# Minibinder against a Eubacteriales molecular chaperone

## The starting design and how it sits

The target is a molecular chaperone from Eubacteriales; the chain used here may be one domain of it. The binder is a 63-residue minibinder.

Target sequence: MCQGENIMEDNRREEKEALKVLTEYSPKLLKSMRNVMEELHGNRQPDTDEYLLSIIKGMNWEIQVLNGTMDYLNEIEQLIDKQAANALFVNFSKIYQKKDDEKLAEVFEKDMIPFFEKLEEVAKVKMN

Starting binder sequence: MKRSDYENMSLEEKKKLFIEMVKVLVKSPFRQKFLIDMIDSLSPEQFLVLFKLAVIKYEEAQQ

Backbone model:
């Protein structure tokens, strides 16, 4: 009984800490997405593609934190829809592979930024 | 294995264990490779977050 409660308390602490680290990182990721949107709108730089790759890595890290904390995040009510999140990233990957800057900027603006803003908001609540 | 055993591991030992946990936890070979390839691009803090979450899931899978 006591050992089981200690394990659940330790796991909950680790999940909250993961969400705290996510909220500390998230402003940098969101700013980077907004910056790369401007580059994709006709202001490409020599390093725009490397910048995109770093943003994709940051997005994937946040998604792995989400996946690892999903049951906790959604334990009272569904705050993040796992299937909708998966579909969003499948679509992002398709648009990214097309090499169409305008469509990719639109996906950042309409889909990715709002999703990660929501994730940060949920993380701020659940990290406590 | 006790939780303190994970805390005493070096960063390199933790990365090796993470790879083994991913092979158990993740069904898709594509997603496995993606996670494994991502490791070296993470800061130590970001890696440790994923490592600790993986330990939780791995321990649950072992029951």

Everything below comes from computation: the structures are models, the effects on binding are predictions, and none of it has been measured in the laboratory.

The binder lies across helical parts of the target, touching one stretch from D10 to Y25 and another from K57 to D71. Helix 4 of the binder does most of the work. Its V49, L50 and L53 form a greasy stripe over target A18, V21, W61, Q64, V65, G68 and T69. Charged and polar residues flank that stripe: binder K52 pairs with target E14, binder K57 with target D71, and binder Q46 makes a backbone hydrogen bond to target W61. One flank is less comfortable, because binder E45 sits near target E24 and both are negative.

Helix 3 adds F34, L35, M38 and S41 along target K57, N60 and Q64, and the loop residue L42 leans on target W61. At the far end, binder R3 in helix 1 reaches target D10 and N11, close to binder I56.

Each variant below is built on the reference, meaning the best design so far. At the outset that is the starting design.

## Helix 3 and the N60 edge

The first variant carries a single mutation, F34T, in helix 3. Its predicted affinity increases, and it becomes the reference. In the starting design F34 rests against target N60; T34 makes no steady contact with the target at all. A likely reason is that a large aromatic ring gains little beside a polar asparagine, so a small polar side chain serves better at this edge.

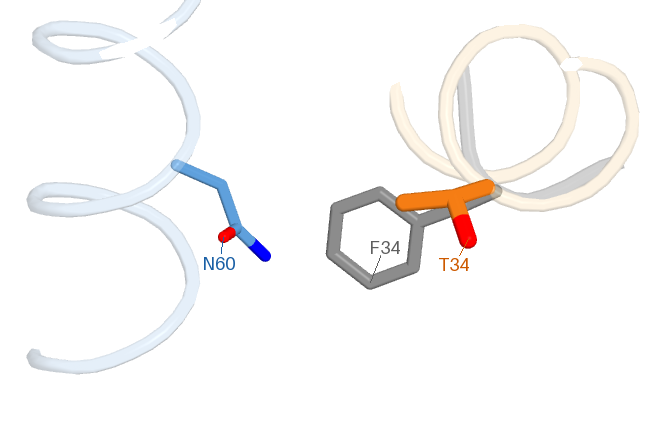
Close-up of F34T, with the old side chain gray, the new one orange and target N60 blue. Only one of the repeated predictions is pictured each time, with dashes for its possible hydrogen bonds; the text goes by what most predictions agree on, which may be fewer bonds.

The next variant combines four mutations: N8A in helix 1, L35I and M38L in helix 3, and E45K at the start of helix 4. Together they have a positive predicted effect, and all four are carried into the reference. A8, like N8, has no steady target contact, and I35 stays against target Q64 as L35 did. L38 keeps M38's contacts with target N60 and W61 and adds target K57. At position 45, contact with target V21 persists while a repulsion from target E24 turns into a salt bridge. That charge reversal is the clearest candidate for the gain, though the four mutations are not separated.

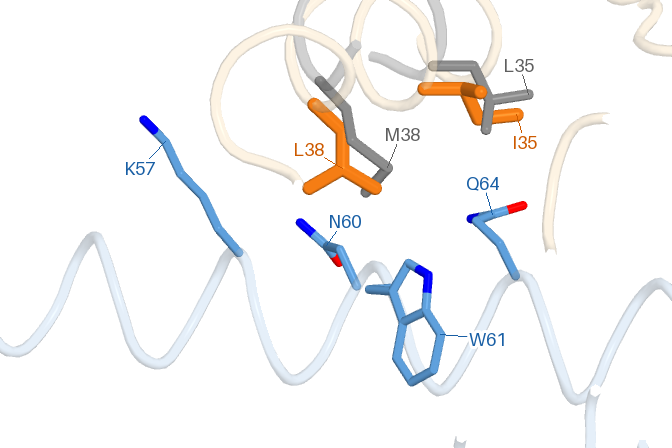
Close-up of M38L and L35I, with target K57, N60, W61 and Q64.

## The flanks of helix 4

A54F swaps a small helix 4 side chain for a large aromatic one, and predicted affinity stays about the same. The reference is kept. A54 has no steady target contact, and F54 only grazes target Q64. The added bulk probably finds too little target surface to matter.

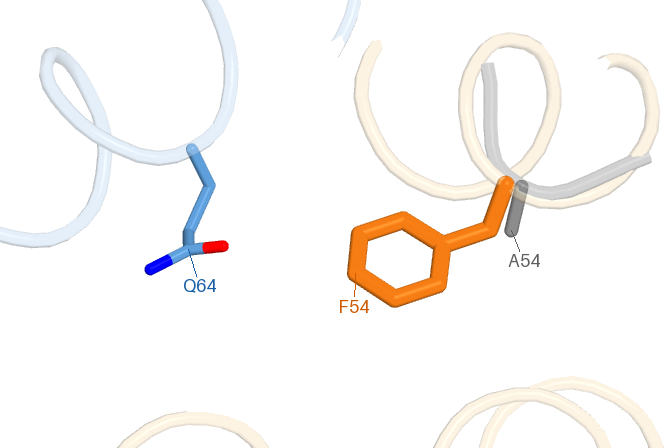
Close-up of A54F, with target Q64.

Four helix 4 mutations come together in the next variant: Q46K, K52E, K57R and E60R. The predicted effect is negative, so none is kept. K46 holds on to target W61, including the backbone hydrogen bond, and also reaches target Y25. E52 now faces target E14 with the same negative charge, where K52 had been a favorable neighbor. R57 loses the salt bridge to target D71 and most of its contact with target G68, while R60 gains a salt bridge to target E15 but sits near the positive target R12. The charge clash at position 52 plausibly contributes, but the variant cannot say how much.

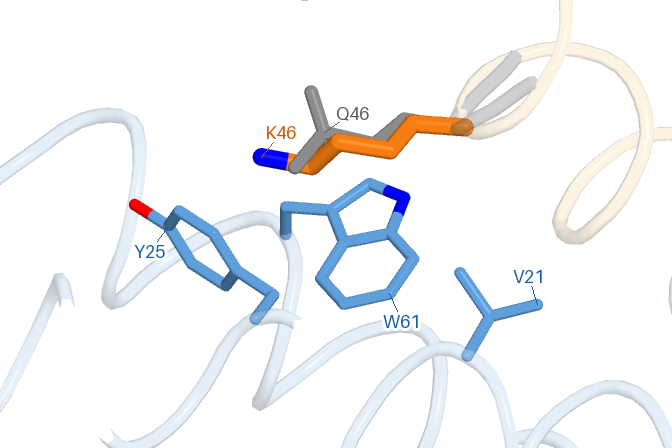
Close-up of Q46K, with target V21, Y25 and W61.

E60Q on its own leaves predicted affinity essentially unchanged, and the reference stands. E60 has no steady target contact, and Q60 does little more than brush target N11. Removing a charge here seems to cost nothing, presumably because the side chain sits at the rim.

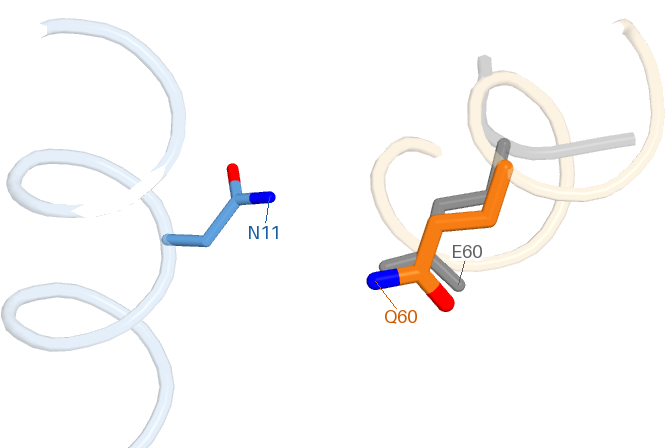
Close-up of E60Q, with target N11.

## From the helix 1 end to the helix 4 stripe

This variant joins R3Y, K45Y, L53I and E60H, and its predicted affinity decreases sharply; the reference is unchanged. Y3 loses the hydrogen bond that R3 makes to target N11. Y45 still touches target V21 but gives up the salt bridge to target E24. L53, which in the reference covers target E15, A18, V65, G68 and T69, becomes an I53 that meets only G68. H60 makes slight contact with target N11. The shrinking contact at position 53 is the broadest loss, yet with four mutations at once no single one can be held responsible.

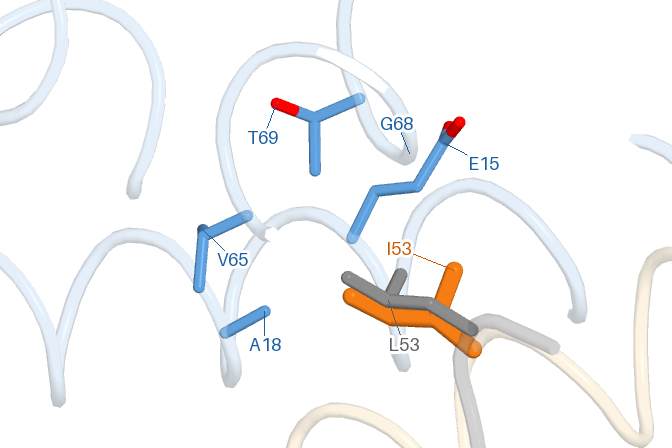
Close-up of L53I, with target E15, A18, V65, G68 and T69.

R31Q, in helix 3, makes no real difference to predicted affinity, so R31 remains. Neither side chain has a steady target contact, which fits the flat result.

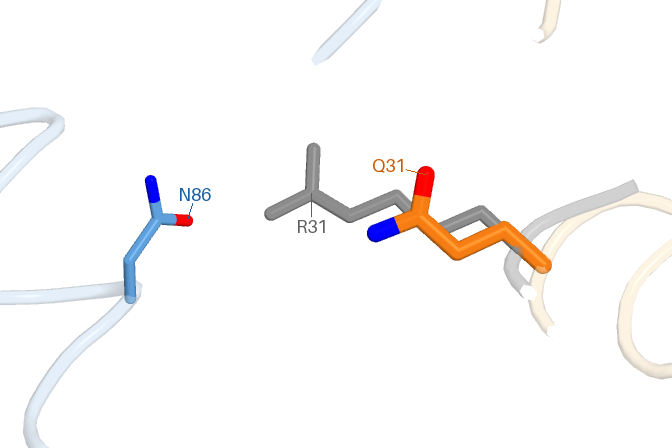
Close-up of R31Q, with target N86.

## Around target W61

With L50M in helix 4, predicted affinity holds about level and the reference does not move. L50 lies on target W61, Q64 and V65; M50 keeps the first two and loses V65, while binder V49 picks up target E17. Both side chains are hydrophobic and of similar size, which may be why the swap is tolerated.

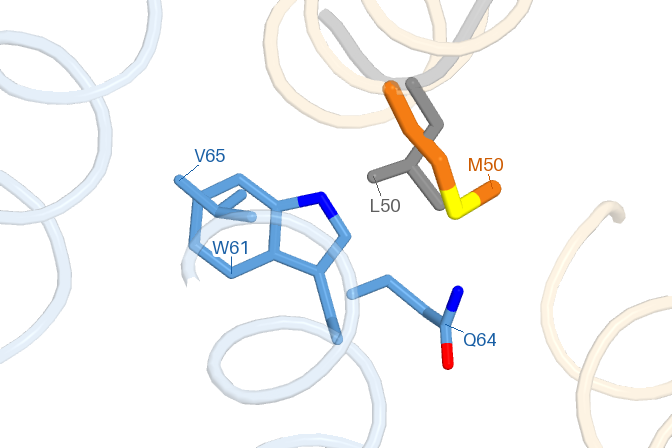
Close-up of L50M, with target W61, Q64 and V65.

L42I, in the loop before helix 4, is likewise neutral by prediction and is not adopted. I42 stays on target W61 just as L42 does. Binder S41 gains a hydrogen bond to target K57, and binder L50 loses touch with target V65. Two greasy side chains of equal size appear interchangeable against this tryptophan.

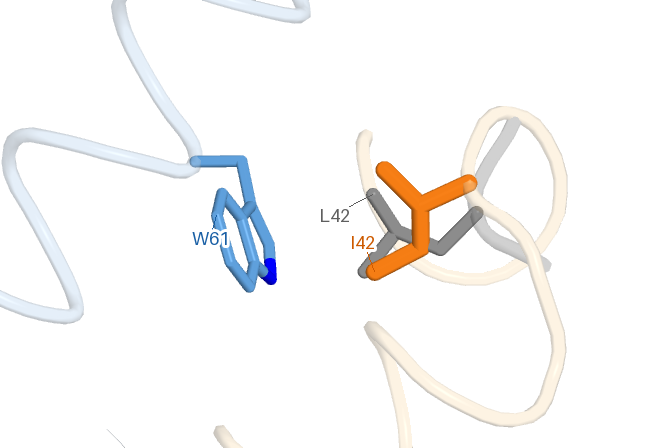
Close-up of L42I, with target W61.

## The center of helix 4 and its helix 3 neighbor

L53M has a negative predicted effect, and L53 stays in the reference. M53 keeps target V65 and G68 but loses E15, A18 and T69. Elsewhere, binder L50 drops target V65 and binder K57 loses its salt bridge to target D71. Methionine is as greasy as leucine but longer and more flexible, so the problem is probably one of fit.

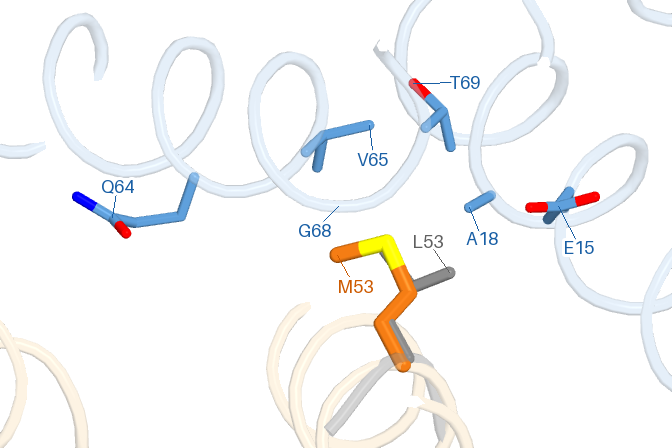
Close-up of L53M, with target E15, A18, Q64, V65, G68 and T69.

In helix 3, L38I gives a predicted affinity much like the reference's, and L38 is retained. The isoleucine meets the same target residues, K57, N60 and W61. Equal size and greasiness offer a simple explanation.

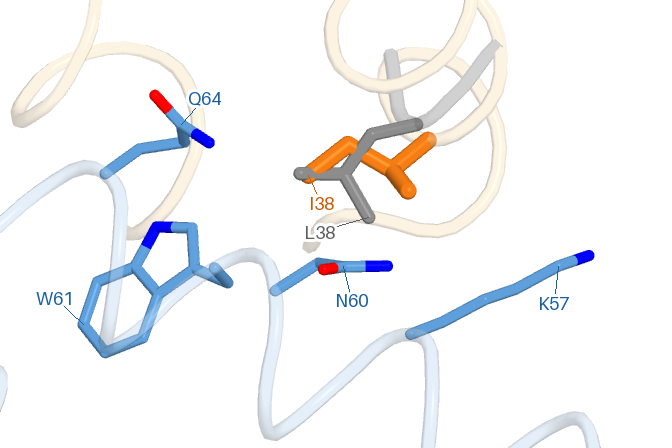
Close-up of L38I, with target K57, N60, W61 and Q64.

L53H returns to the center of helix 4, and here the predicted loss of affinity is large; the reference keeps its leucine. H53 touches only target G68. Binder R3 also loses its hydrogen bond to target N11, and binder L50 and K57 each lose a contact. A polar ring is likely a poor replacement for a greasy side chain against target A18 and V65.

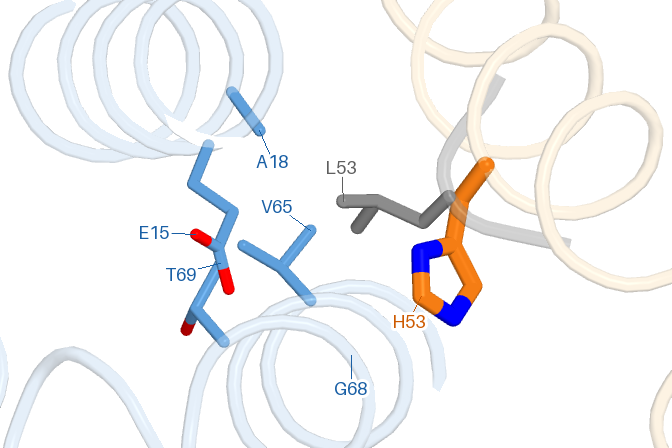
Close-up of L53H, with target E15, A18, V65, G68 and T69.

The following variant takes T34I, I35L, L38M and K45E together, the last three restoring residues of the starting design. Predicted affinity decreases, and the reference holds. I34 has only a faint contact with target N60, as T34 does, and L35 stays on target Q64. M38 loses target K57, and E45 again faces target E24 with like charge. The returning repulsion is a reasonable suspect, but the mutations are not tested apart.

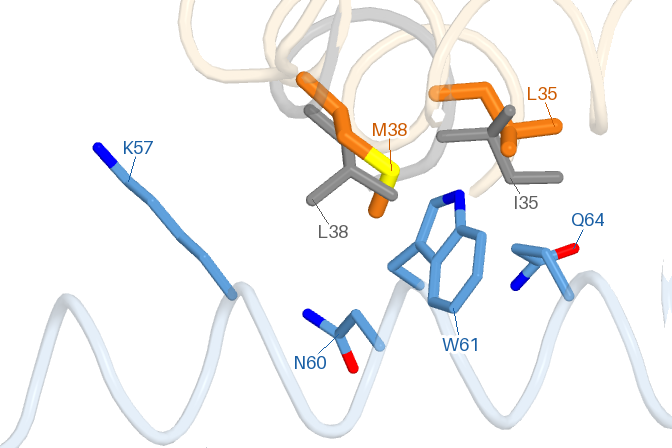
Close-up of L38M and I35L, with target K57, N60, W61 and Q64.

## Outer helix 4 and the N11 end

R31A, L38V, K52E and E60L form the next variant, whose predicted effect is strongly negative; nothing is carried forward. A31 contacts nothing steadily, like R31. V38 keeps target K57 but loses N60 and W61, E52 meets target E14 with matching negative charge, and L60 just reaches target I7. Binder R3 and K57 also lose their polar links to target N11 and D71. The smaller side chain at 38 and the repulsion at 52 may both hurt, in unknown shares.

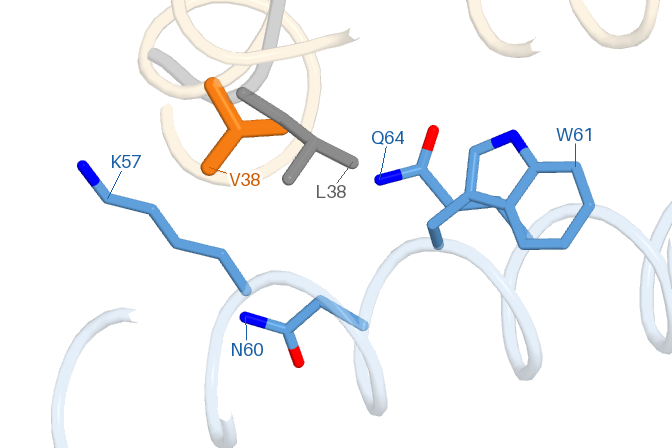
Close-up of L38V, with target K57, N60, W61 and Q64.

I56N, near the end of helix 4, lowers predicted affinity, so I56 stays. Both side chains rest on target N11, and the listed contacts do not explain the drop. Losing a greasy side chain for a smaller polar one is a possible cause.

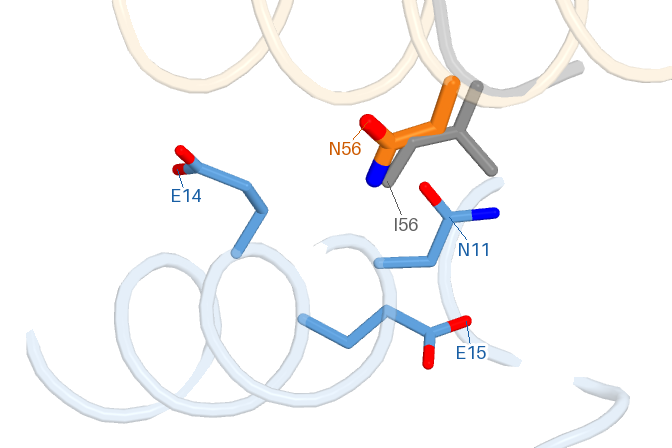
Close-up of I56N, with target N11, E14 and E15.

L42I, Q46N, I56V and E60N arrive together, and predicted affinity falls steeply; the reference remains. Most local contacts survive: I42 and N46 stay on target W61, the latter with its backbone hydrogen bond, and V56 touches target N11 and E14. N60 lightly meets target I7 and N11. Binder R3 loses its hydrogen bond to target N11, and binder L53 loses target V65. These changes look too modest to account for so large a drop, and its source stays open.

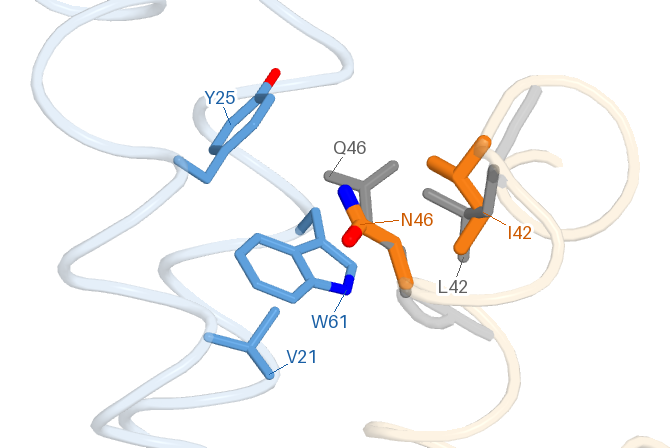
Close-up of Q46N and L42I, with target V21, Y25 and W61.

L53F puts an aromatic ring at the center of helix 4, and its predicted effect is negative, leaving L53 in place. F53 retains target E15, A18 and G68 but loses V65 and T69. Binder L50 also leaves target V65, and binder K57 loses both target G68 and its salt bridge to target D71. The ring is greasy enough, so its bulk is the likelier difficulty.

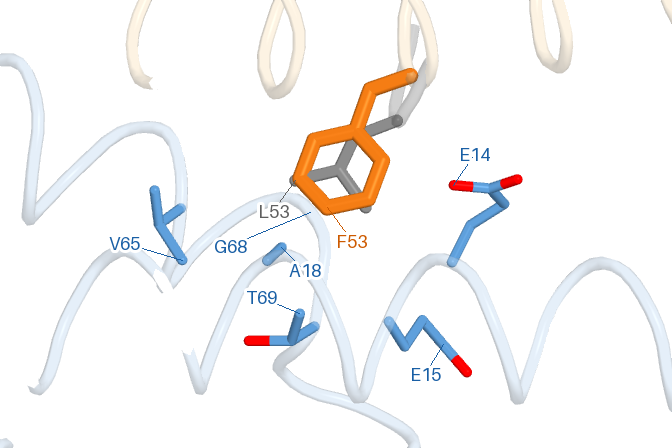
Close-up of L53F, with target E14, E15, A18, V65, G68 and T69.

## The resulting design

The best design is the reference set by the second variant, carrying F34T, N8A, L35I, M38L and E45K. Its predicted affinity is much higher than that of the starting design.

Final binder sequence: MKRSDYEAMSLEEKKKLFIEMVKVLVKSPFRQKTIIDLIDSLSPKQFLVLFKLAVIKYEEAQQ

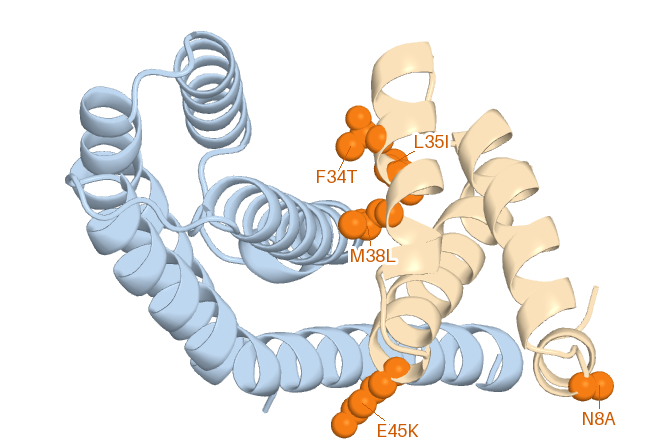
The whole final complex, target pale blue and binder pale orange, with side chains that differ from the start shown as orange spheres.

## What this target wants from a binder

The predictions favor a greasy helix 4 centered on L53, over target A18, V65 and G68. Leucine is the side chain to keep there: methionine, phenylalanine and histidine each lower predicted affinity alone, and isoleucine appears only in a losing combination. Around target W61, the demand is for greasy side chains with some freedom of shape, since L50M, L42I and L38I are each neutral alone. Binder I56 is better left greasy than changed to asparagine.

The target's acidic residues call for positive charge opposite them. Lysine at 45, facing target E24, and at 52, facing target E14, fits this, and glutamate at either place is best avoided, though those charge changes were only ever tested in combinations. Keeping K57 near target D71 is sensible for the same reason, with the same doubt.

Near target N60, threonine at 34 is favored over phenylalanine. Positions 31, 54 and 60 offer little to gain: R31Q, A54F and E60Q are all neutral by prediction, so effort is better spent on the stripe and its charged flanks.